Engineer: The target is a GIY-YIG domain-containing protein from the Patescibacteria group, possibly just one domain of it: MFYIYILKSKKDNNLYIGSTNNLKRRFFEHNEGGVYSTKDRRPLVLIYYEAYKSESDARHREHNLKLRSKALAQLRKRIVDSLNFNPPSRKS

The starting design is an antibody Fv, numbered sequentially along its heavy chain (HC) and light chain (LC): VH: EVQLVESGGGLVQPGGSLRLSCAASGFTISDKNMSWVRQAPGKGLEWVATISGDEGSTYYLDSVKGRFTISRDSSKNTLYLQMNSLRAEDTAVYYCAPEKLSRFEYWGQGTLVTVSS VL: DIQMTQSPSSLSASVGDRVTITCKASQNIYKYVAWYQQKPGKAPKTLIYLASRLKTGVPSRFSGSGSGTDFTLTISSLQPEDFATYFCLQDLSKTLTFGQGTKVEIK

A model of the two together, with the target as the first chain:
């Protein structure tokens, strides 16, 4: 399975959109600081994902969401509560 | 087994240049965020520069910006630090260190750079 | 840049003592602190990451705590092999900052 995912930064409240074939590993890498594009935006919360069988379908979806197109605007309307989710810090 | 071998240090006059090398084995250098960390004799640790594994983005200590350039050659599995316009305060042992998930798990033995007139 | 102020600069303690070393960050760095040990003539070694997680193989007498701006490394019962200099590192930022170090001498 191939995933697109949306993270929310608890530091800046802005979103990050990515894709991966291993969502659990990739989310861990983001919060461990291994992904430099989000390193200084930690901690990050996973608020949304979609799963695709086809990698090309997942990459197409990721591309459309990143373009600040109608696709992202429509998705935001569907996930209002998720976008505003502000959980307390977890202890691991 | 992970091994890191730094080289290219030596004695150089102020204003001179050196290129440090770090030959890596036991992992692929472009899979890691790679850093140079220095330690002046009898002093603490100072981070110098990082090149990110994912996009090759570079980050520098303010006092070395414009003078130092971090780079890598994936075909030789080697990290570099080009140091120009060297100053006495750049005198240190320079360590090559892969950053795995925001921590330095392995360090080389270091290479000494001495900047003296 | 995020500044890390480490204290004390040095200390002397006896075998078996509890030793506490602190770092204060100039801004909120959540839990993104690592602690390193360096013995003379050697490269540093990681002890603690994410403020409180012990690296595999590090003795359990070492522990880390704190969040936000105030962080602590504790050695619960000092051993002769713990003679070293200890450093904190903030690893939130893309530009990393070490504390100035704490030299621990055993007497």
């Amino acid at each position: 399975m191939f995933y697109i995912y949306i993270l929310k930064s608890k530091k800046d409240n802005n979103l990050y959109i990515g894709s991966t074939n291993n969502l659990k590993r990739r989310f861990f890498e983001h919060n461990e600081g291994g992904v430099y594009s989000t390193k200084d935006r930690r901690p990050l919360v996973l608020i949304y994902y979609e799963a695709y069988k086809s990698e090309s379908d997942a990459r197409h979806r990721e591309h459309n969401l990143k373009l600040r197109s109608k696709a992202l605007a429509q998705l935001r309307k569907r996930i209002v509560d998720s976008l505003n989710f502000n959980p307390p810090s977890r202890k691991s | 087994e992970v091994q890191l071998v730094e080289s290219g240090g030596g004695l150089v006059q102020p204003g001179g240049s050196l290129r440090l090398s770090c030959a890596a084995s036991g992992f692929t250098i472009s899979d890691k965020n790679m850093s140079w960390v220095r330690q002046a004799p009898g002093k603490g640790l100072e981070w110098v520069a990082t090149i990110s594994g994912d996009e090759g983005s570079t980050y520098y200590l303010d006092s070395v910006k414009g003078r130092f350039t971090i780079s890598r050659d994936s075909s030789k599995n080697t990290l570099y630090l080009q140091m120009n316009s060297l100053r006495a305060e750049d005198t240190a042992v320079y360590y090559c260190a892969p950053e795995k998930l925001s921590r330095f798990e392995y360090w080389g033995q270091g290479t000494l750079v001495t900047v003296s007139s | 840049d995020i500044q890390m102020t480490q204290s004390p600069s040095s200390l002397s303690a006896s075998v078996g003592d509890r030793v506490t070393i602190t770092c204060k960050a100039s801004q909120n760095i959540y839990k993104y602190v690592a602690w390193y040990q360096q013995k003379p003539g050697k490269a540093p070694k990681t002890l603690i990451y994410l403020a409180s997680r012990l690296k595999t193989g590090v003795p359990s007498r070492f522990s880390g705590s704190g969040s936000g701006t105030d962080f602590t490394l504790t050695i619960s019962s000092l051993q002769p092999e713990d003679f070293a200099t200890y450093f904190c590192l903030q690893d939130l930022s893309k530009t990393l900052t070490f504390g100035q170090g704490t030299k621990v001498e055993i007497k």

How does it sit?

Analyst: All structures and binding effects here are computed, and none has been tested experimentally. Residues without a chain label are the target's. HC N33, T50, S52, Y59 and E99 surround Y36 on a target loop, and HC E99 forms a salt bridge with K39. HC L101 and S102 meet E32 and G33, while the light chain covers Y36, D40, R42 and P43.

Engineer: The first step is HC N33G + LC K94G. Both original residues touch Y36, and the lysine pairs with D40. Is predicted binding gained or reduced?

Analyst: Greatly reduced. No reliable pose emerges. Glycine has no side chain, so the lost packing and charge pairing may both matter.

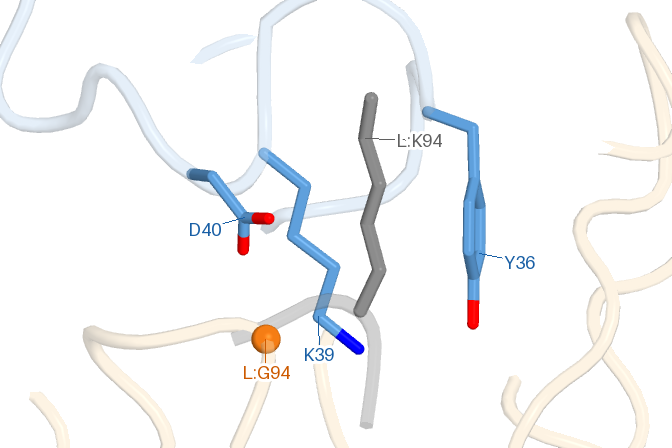
LC K94G beside Y36, K39 and D40, with the old side chain gray, the new one orange and target residues blue. Here and below, any dashes link polar atoms that lie close in one sampled model; some don't hold up in repeat predictions, and the text doesn't count them.

Engineer: Again from the start, LC Y30R + L92Y. LC Y30, in CDR-L1, rests on P43. LC L92, in CDR-L3, touches D40 and makes a backbone hydrogen bond to R42. Is the variant modeled as stronger or weaker?

Analyst: Weaker. The arginine still meets P43, but the tyrosine only grazes the target and the R42 bond disappears. New bonds from HC D54 to S37 apparently don't compensate.

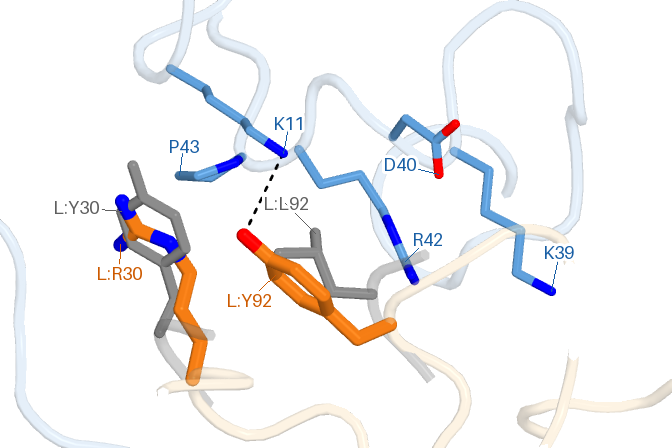
LC Y30R + L92Y near K11, D40, R42 and P43.

Engineer: HC R103Y + LC Y30A replaces a residue brushing E32 and the ring on P43. Briefly, the predicted effect on binding?

Analyst: Impairs it severely, leaving no dependable pose. Alanine may be too small to cover P43, though the other mutation could contribute.

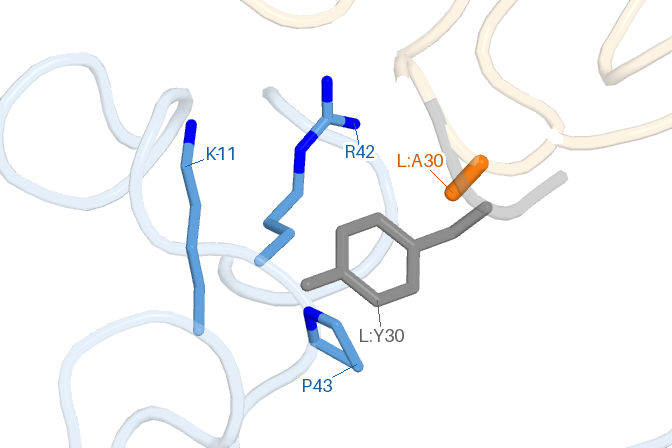
LC Y30A near K11, R42 and P43.

Engineer: HC L101G + LC Y30W changes the CDR-H3 leucine against E32 and that same ring. Is computed binding gained or reduced?

Analyst: Gained, making this the current lead. The tryptophan spans P43 and K11, the glycine hardly touches the target, and the LC D91 backbone bonds to K39. A broader ring plausibly suits proline and lysine's hydrocarbon stem, but the credit can't be divided.

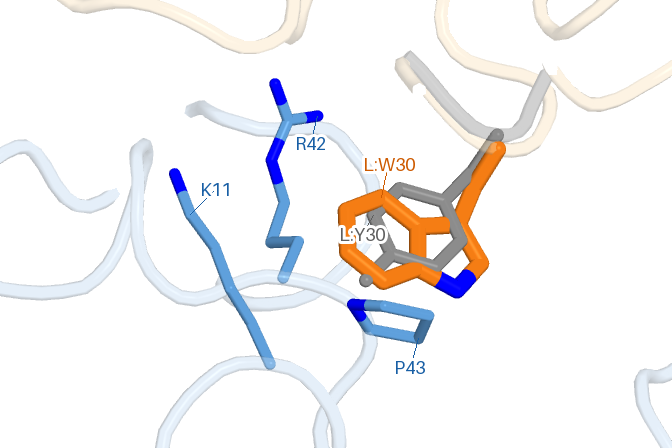
LC Y30W near K11, R42 and P43.

Engineer: Next, HC N33P + S52Y + LC L92Q. HC N33 now bonds to the G34 backbone, both HC residues touch Y36, and LC L92 meets D40 and R42. Do predictions make it stronger or weaker than the current lead?

Analyst: Stronger, so all three carry forward. The pose shifts: the proline rests on G34, the tyrosine lies against Y36 and K39, and the glutamine hydrogen-bonds to K11 and the D40 and R42 backbone. HC T50 and E99 lose contacts with Y36, while HC S57 reaches it and LC K94 engages more closely. Wider aromatic packing and a neutral amide that both donates and accepts hydrogen bonds may each help.

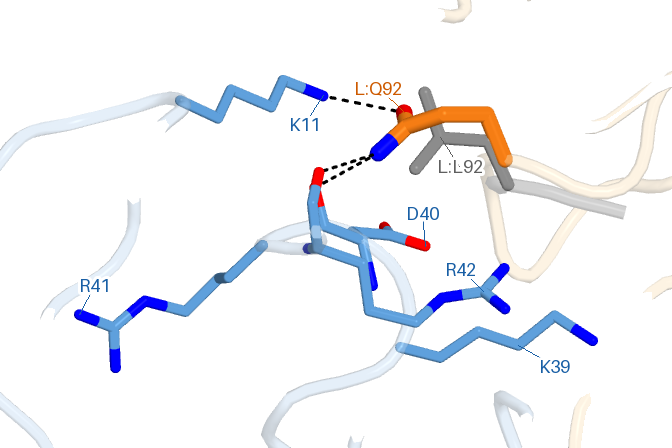
LC L92Q among K11, K39, D40 and R42.

Engineer: HC S57E + LC L96P alters a CDR-H2 serine against Y36 and a leucine skimming K39. What's the expected effect on binding?

Analyst: Essentially none, so the current lead stays. Both replacements keep those contacts. Small changes elsewhere, including added packing on V35 and HC D54 nearing the like-charged E29, may cancel out.

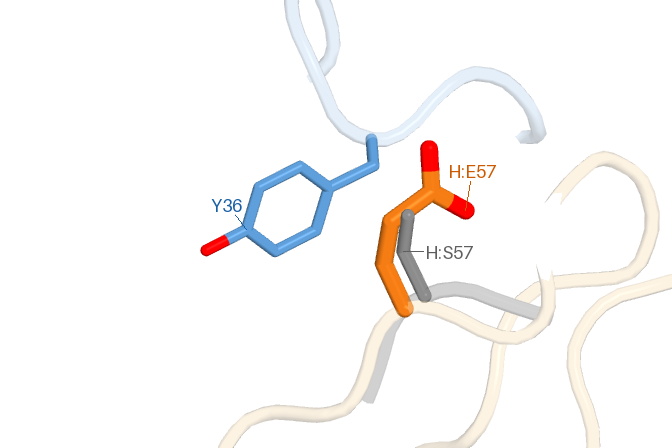
HC S57E beside Y36.

Engineer: Take HC S102A + LC Q92R. The serine only brushes E32 and R42, and the glutamine bonds to K11, D40 and R42. Is modeled binding gained or reduced?

Analyst: Reduced. The alanine remains marginal. The arginine keeps the backbone bonds but puts positive charge beside K11, so repulsion is a likely contributor.

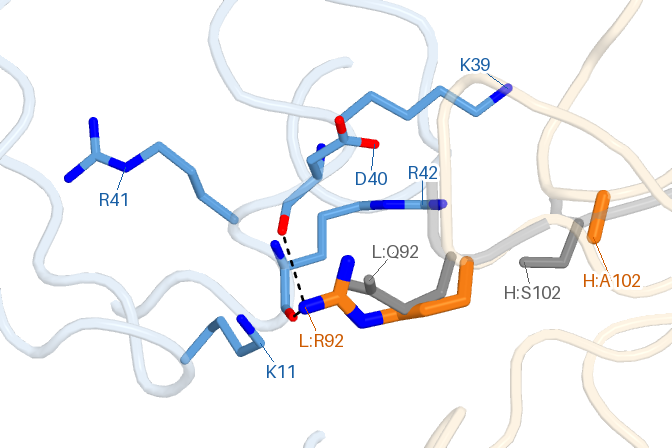
LC Q92R + HC S102A near K11, D40 and R42.

Engineer: Now HC P33A + LC D91Y + S93A. The proline touches G34, the aspartate pairs with K39 and bonds through its backbone to R42, and the serine grazes K39 and D40. A stronger or weaker predicted binder?

Analyst: Much weaker. The G34 contact and that salt bridge go, as does the LC K94 backbone bond to D40. LC Y91 keeps the R42 bond, but its bulk may disturb CDR-L3.

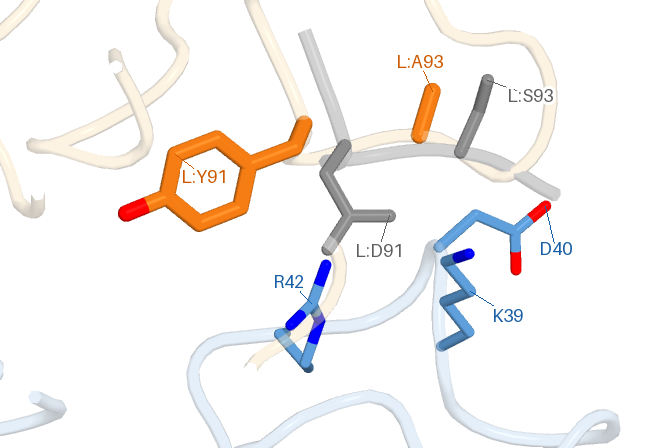
LC D91Y + S93A near K39, D40 and R42.

Engineer: In HC Y52F + D54Q + LC W30D, the old residues respectively cover Y36 and K39, pair with R26, and cover K11 and P43. What does that do to computed binding?

Analyst: Impairs it badly. The phenylalanine keeps its packing and adds G34 and V35, but neither other replacement holds a stable contact. Losing the R26 salt bridge and the tryptophan surface probably explains more than the missing hydroxyl.

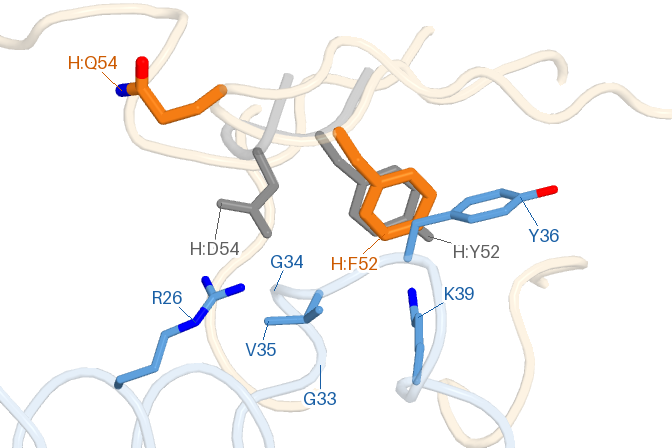
HC Y52F + D54Q near R26, V35, Y36 and K39.

Engineer: Consider HC S57F + LC Q92R + K94V. The serine touches Y36, the glutamine bonds to K11, D40 and R42, and the lysine engages Y36, K39 and D40. Is predicted binding gained or reduced?

Analyst: Sharply reduced, with no credible pose. Valine cannot pair with D40, and arginine may again repel K11, though neither effect is isolated.

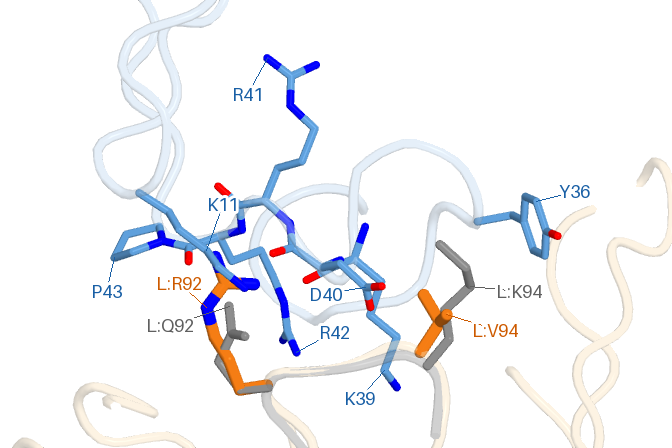
LC Q92R + K94V laid onto the earlier design's pose, near K11, Y36, D40 and R42.

Engineer: LC W30Y + Q92Y + S93G changes the ring over K11 and P43, the amide bonded to K11, and the serine skimming K39 and D40. Stronger or weaker in the model?

Analyst: Far weaker. LC Y30 keeps only P43, and LC Y92 touches K11 without bonding to it. The glycine's backbone bonds to K39, but LC K94 loses hydrogen bonds to Y36 and D40. A looser hold at both sites may be responsible.

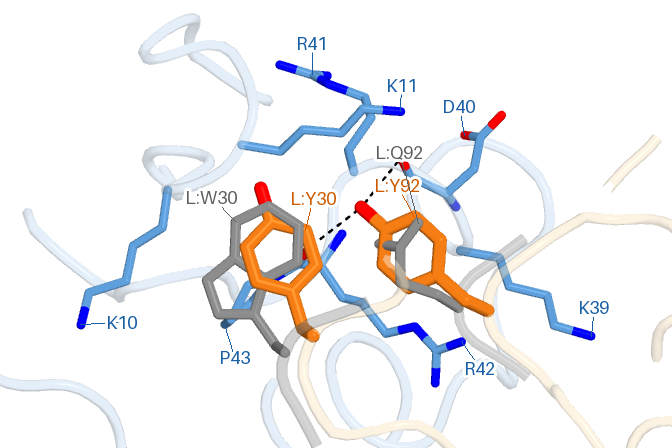
LC W30Y + Q92Y near K11, D40, R42 and P43.

Engineer: HC Y52S + LC W30Y + Q92L restores starting residues where the current lead touches Y36, K39, K11 and P43 and bonds to D40 and R42. And predicted binding?

Analyst: Greatly impaired. The serine loses K39, both LC replacements lose K11, and HC T50 and E99 return to Y36. This suggests the reverted residues matter as a group.

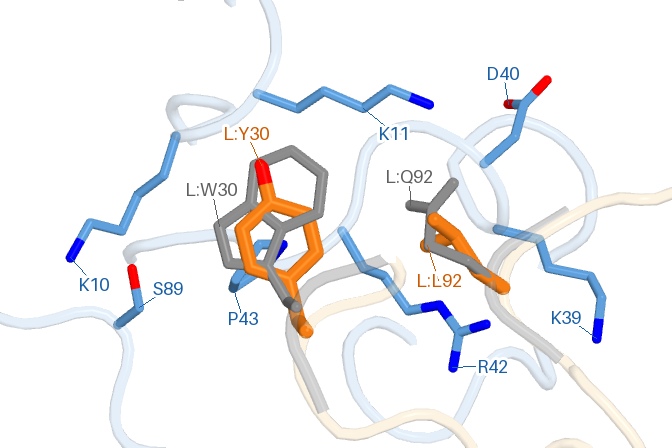
LC W30Y + Q92L near K11, D40, R42 and P43.

Engineer: Next is HC Y52K + LC Y32H + S93K. The HC tyrosine lies on Y36 and K39, the LC tyrosine on R42 and P43, and the serine makes little contact. Is expected binding gained or reduced?

Analyst: Heavily reduced, and the pose is unresolved. Removing both tyrosines while adding lysines near the positive K39 could cost both packing and charge compatibility.

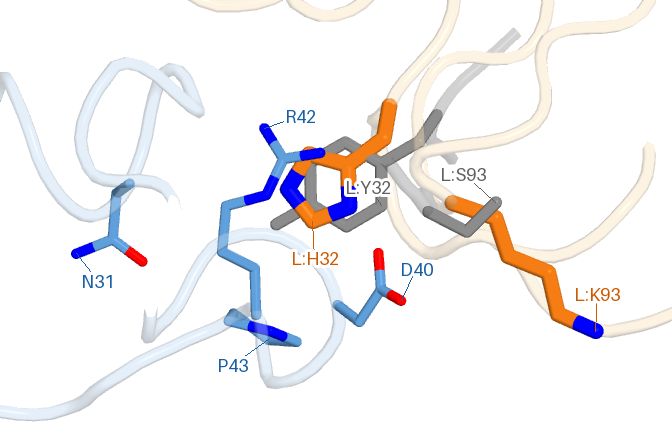
LC Y32H + S93K near D40, R42 and P43.

Engineer: HC Y59I + LC D91S replaces a ring against Y36 and the aspartate paired with K39. Is it computed to be stronger or weaker?

Analyst: Neither; it's about equivalent, and the current lead stays. The isoleucine hardly reaches Y36, and the serine keeps only the backbone bond to R42. That salt bridge looks dispensable, so the earlier LC D91Y result may reflect bulk or its companion mutations.

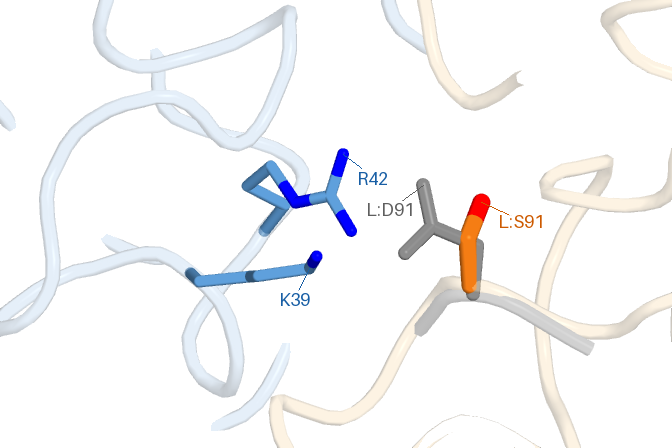
LC D91S near K39 and R42.

Engineer: HC T58S + LC S93Q changes residues with only glancing contacts, the first with Y36, the second with K39 and D40. The predicted effect?

Analyst: No real effect, so neither carries forward. The serine remains peripheral, and the glutamine's new packing on D40 apparently adds little.

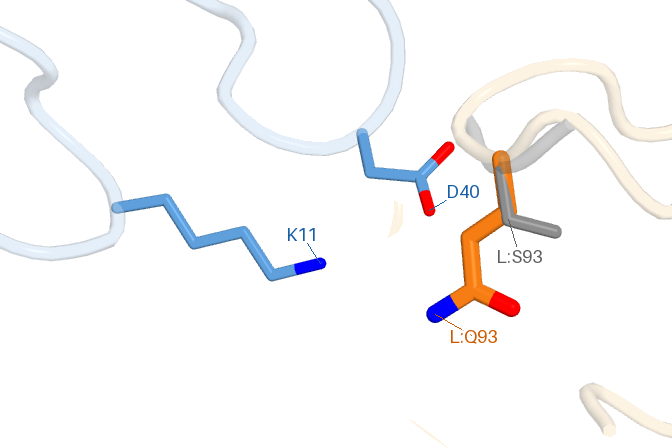
LC S93Q near K11 and D40.

Engineer: HC P33N + LC Q92Y swaps the proline on G34 and the glutamine bonded to K11, D40 and R42. Is modeled binding gained or reduced?

Analyst: Reduced. The asparagine bonds to the G34 backbone, and the tyrosine adds packing while keeping the backbone bonds. Losing the K11 hydrogen bond or proline's rigidity might matter, but the contacts don't settle it.

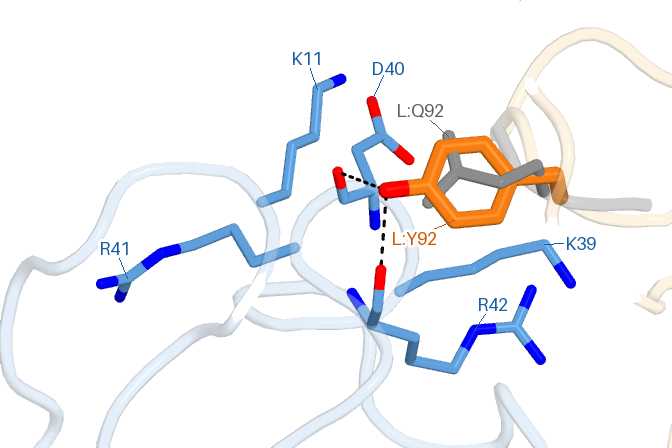
LC Q92Y near K11, D40 and R42.

Engineer: Then HC S57K + LC W30R + K94G. The serine meets Y36, the tryptophan covers K11 and P43, and the lysine holds Y36, K39 and D40. Stronger or weaker, as predicted?

Analyst: Much weaker. HC K57 still touches Y36. The arginine bonds to the R42 backbone but leaves P43 and sits near K11's like charge, while the glycine scarcely reaches D40. Repulsion and the lost salt bridge probably compound each other.

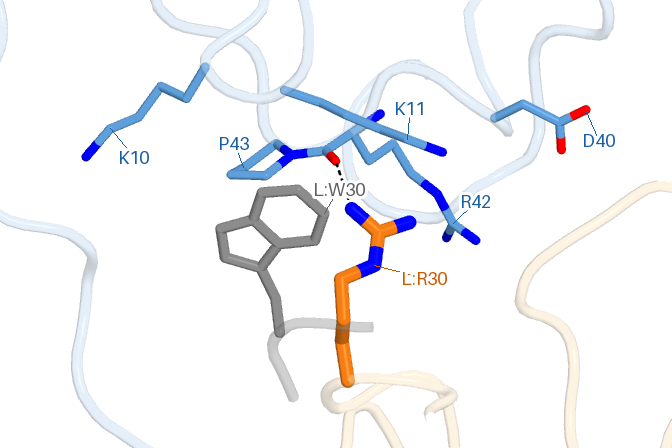
LC W30R near K11, R42 and P43.

Engineer: In HC T58E + LC D91H + K94R, the threonine grazes Y36, the aspartate meets K39 and R42, and the lysine holds Y36, K39 and D40. What happens to computed binding?

Analyst: It's severely impaired, with no trustworthy pose. Arginine preserves the charge, so shape may matter at LC 94, although either other mutation could be responsible.

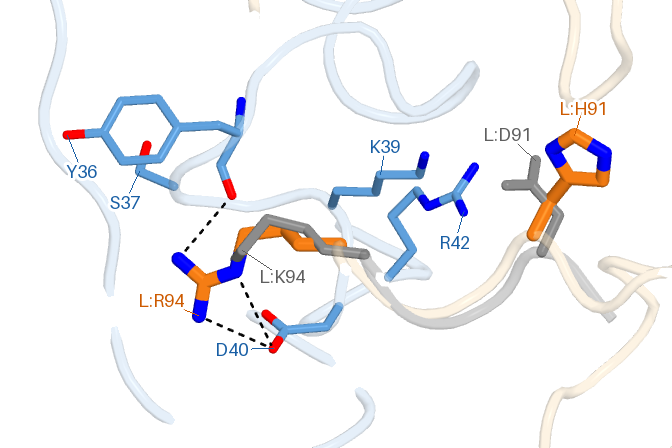
LC D91H + K94R near Y36, K39, D40 and R42.

Engineer: Which design comes out best overall?

Analyst: The one from step five, carrying HC N33P + S52Y + L101G and LC Y30W + L92Q. It is predicted to bind far better than the start, with a moderately confident interface.

Its sequence is: VH: EVQLVESGGGLVQPGGSLRLSCAASGFTISDKPMSWVRQAPGKGLEWVATIYGDEGSTYYLDSVKGRFTISRDSSKNTLYLQMNSLRAEDTAVYYCAPEKGSRFEYWGQGTLVTVSS VL: DIQMTQSPSSLSASVGDRVTITCKASQNIWKYVAWYQQKPGKAPKTLIYLASRLKTGVPSRFSGSGSGTDFTLTISSLQPEDFATYFCLQDQSKTLTFGQGTKVEIK

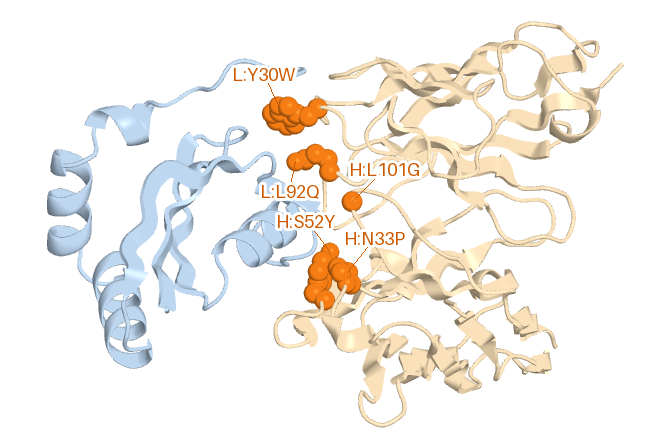
The final complex, with the target pale blue, the binder pale orange and side chains differing from the start as orange spheres.

Engineer: What does this target want from a binder?

Analyst: The predictions favor a hold along G34 to P43, extended to K11. That means tryptophan at LC 30 over K11 and P43, tyrosine at LC 32 against R42 and P43, and a neutral amide at LC 92 bonding to K11 and the target backbone. LC 94 favors lysine, which reaches Y36 and pairs with D40. On the heavy chain, they favor proline at 33 against G34, an aromatic at 52 over Y36 and K39, and acids at 54 and 99 facing R26 and K39.

Some changes at HC 57 to 59 and LC 91, 93 and 96 are tolerated. The predictions disfavor positive charge beside K11, shrinking LC 30, bulky rings at LC 91 or 92, and replacing LC K94. Since every step combines mutations, these single-position preferences remain inferences.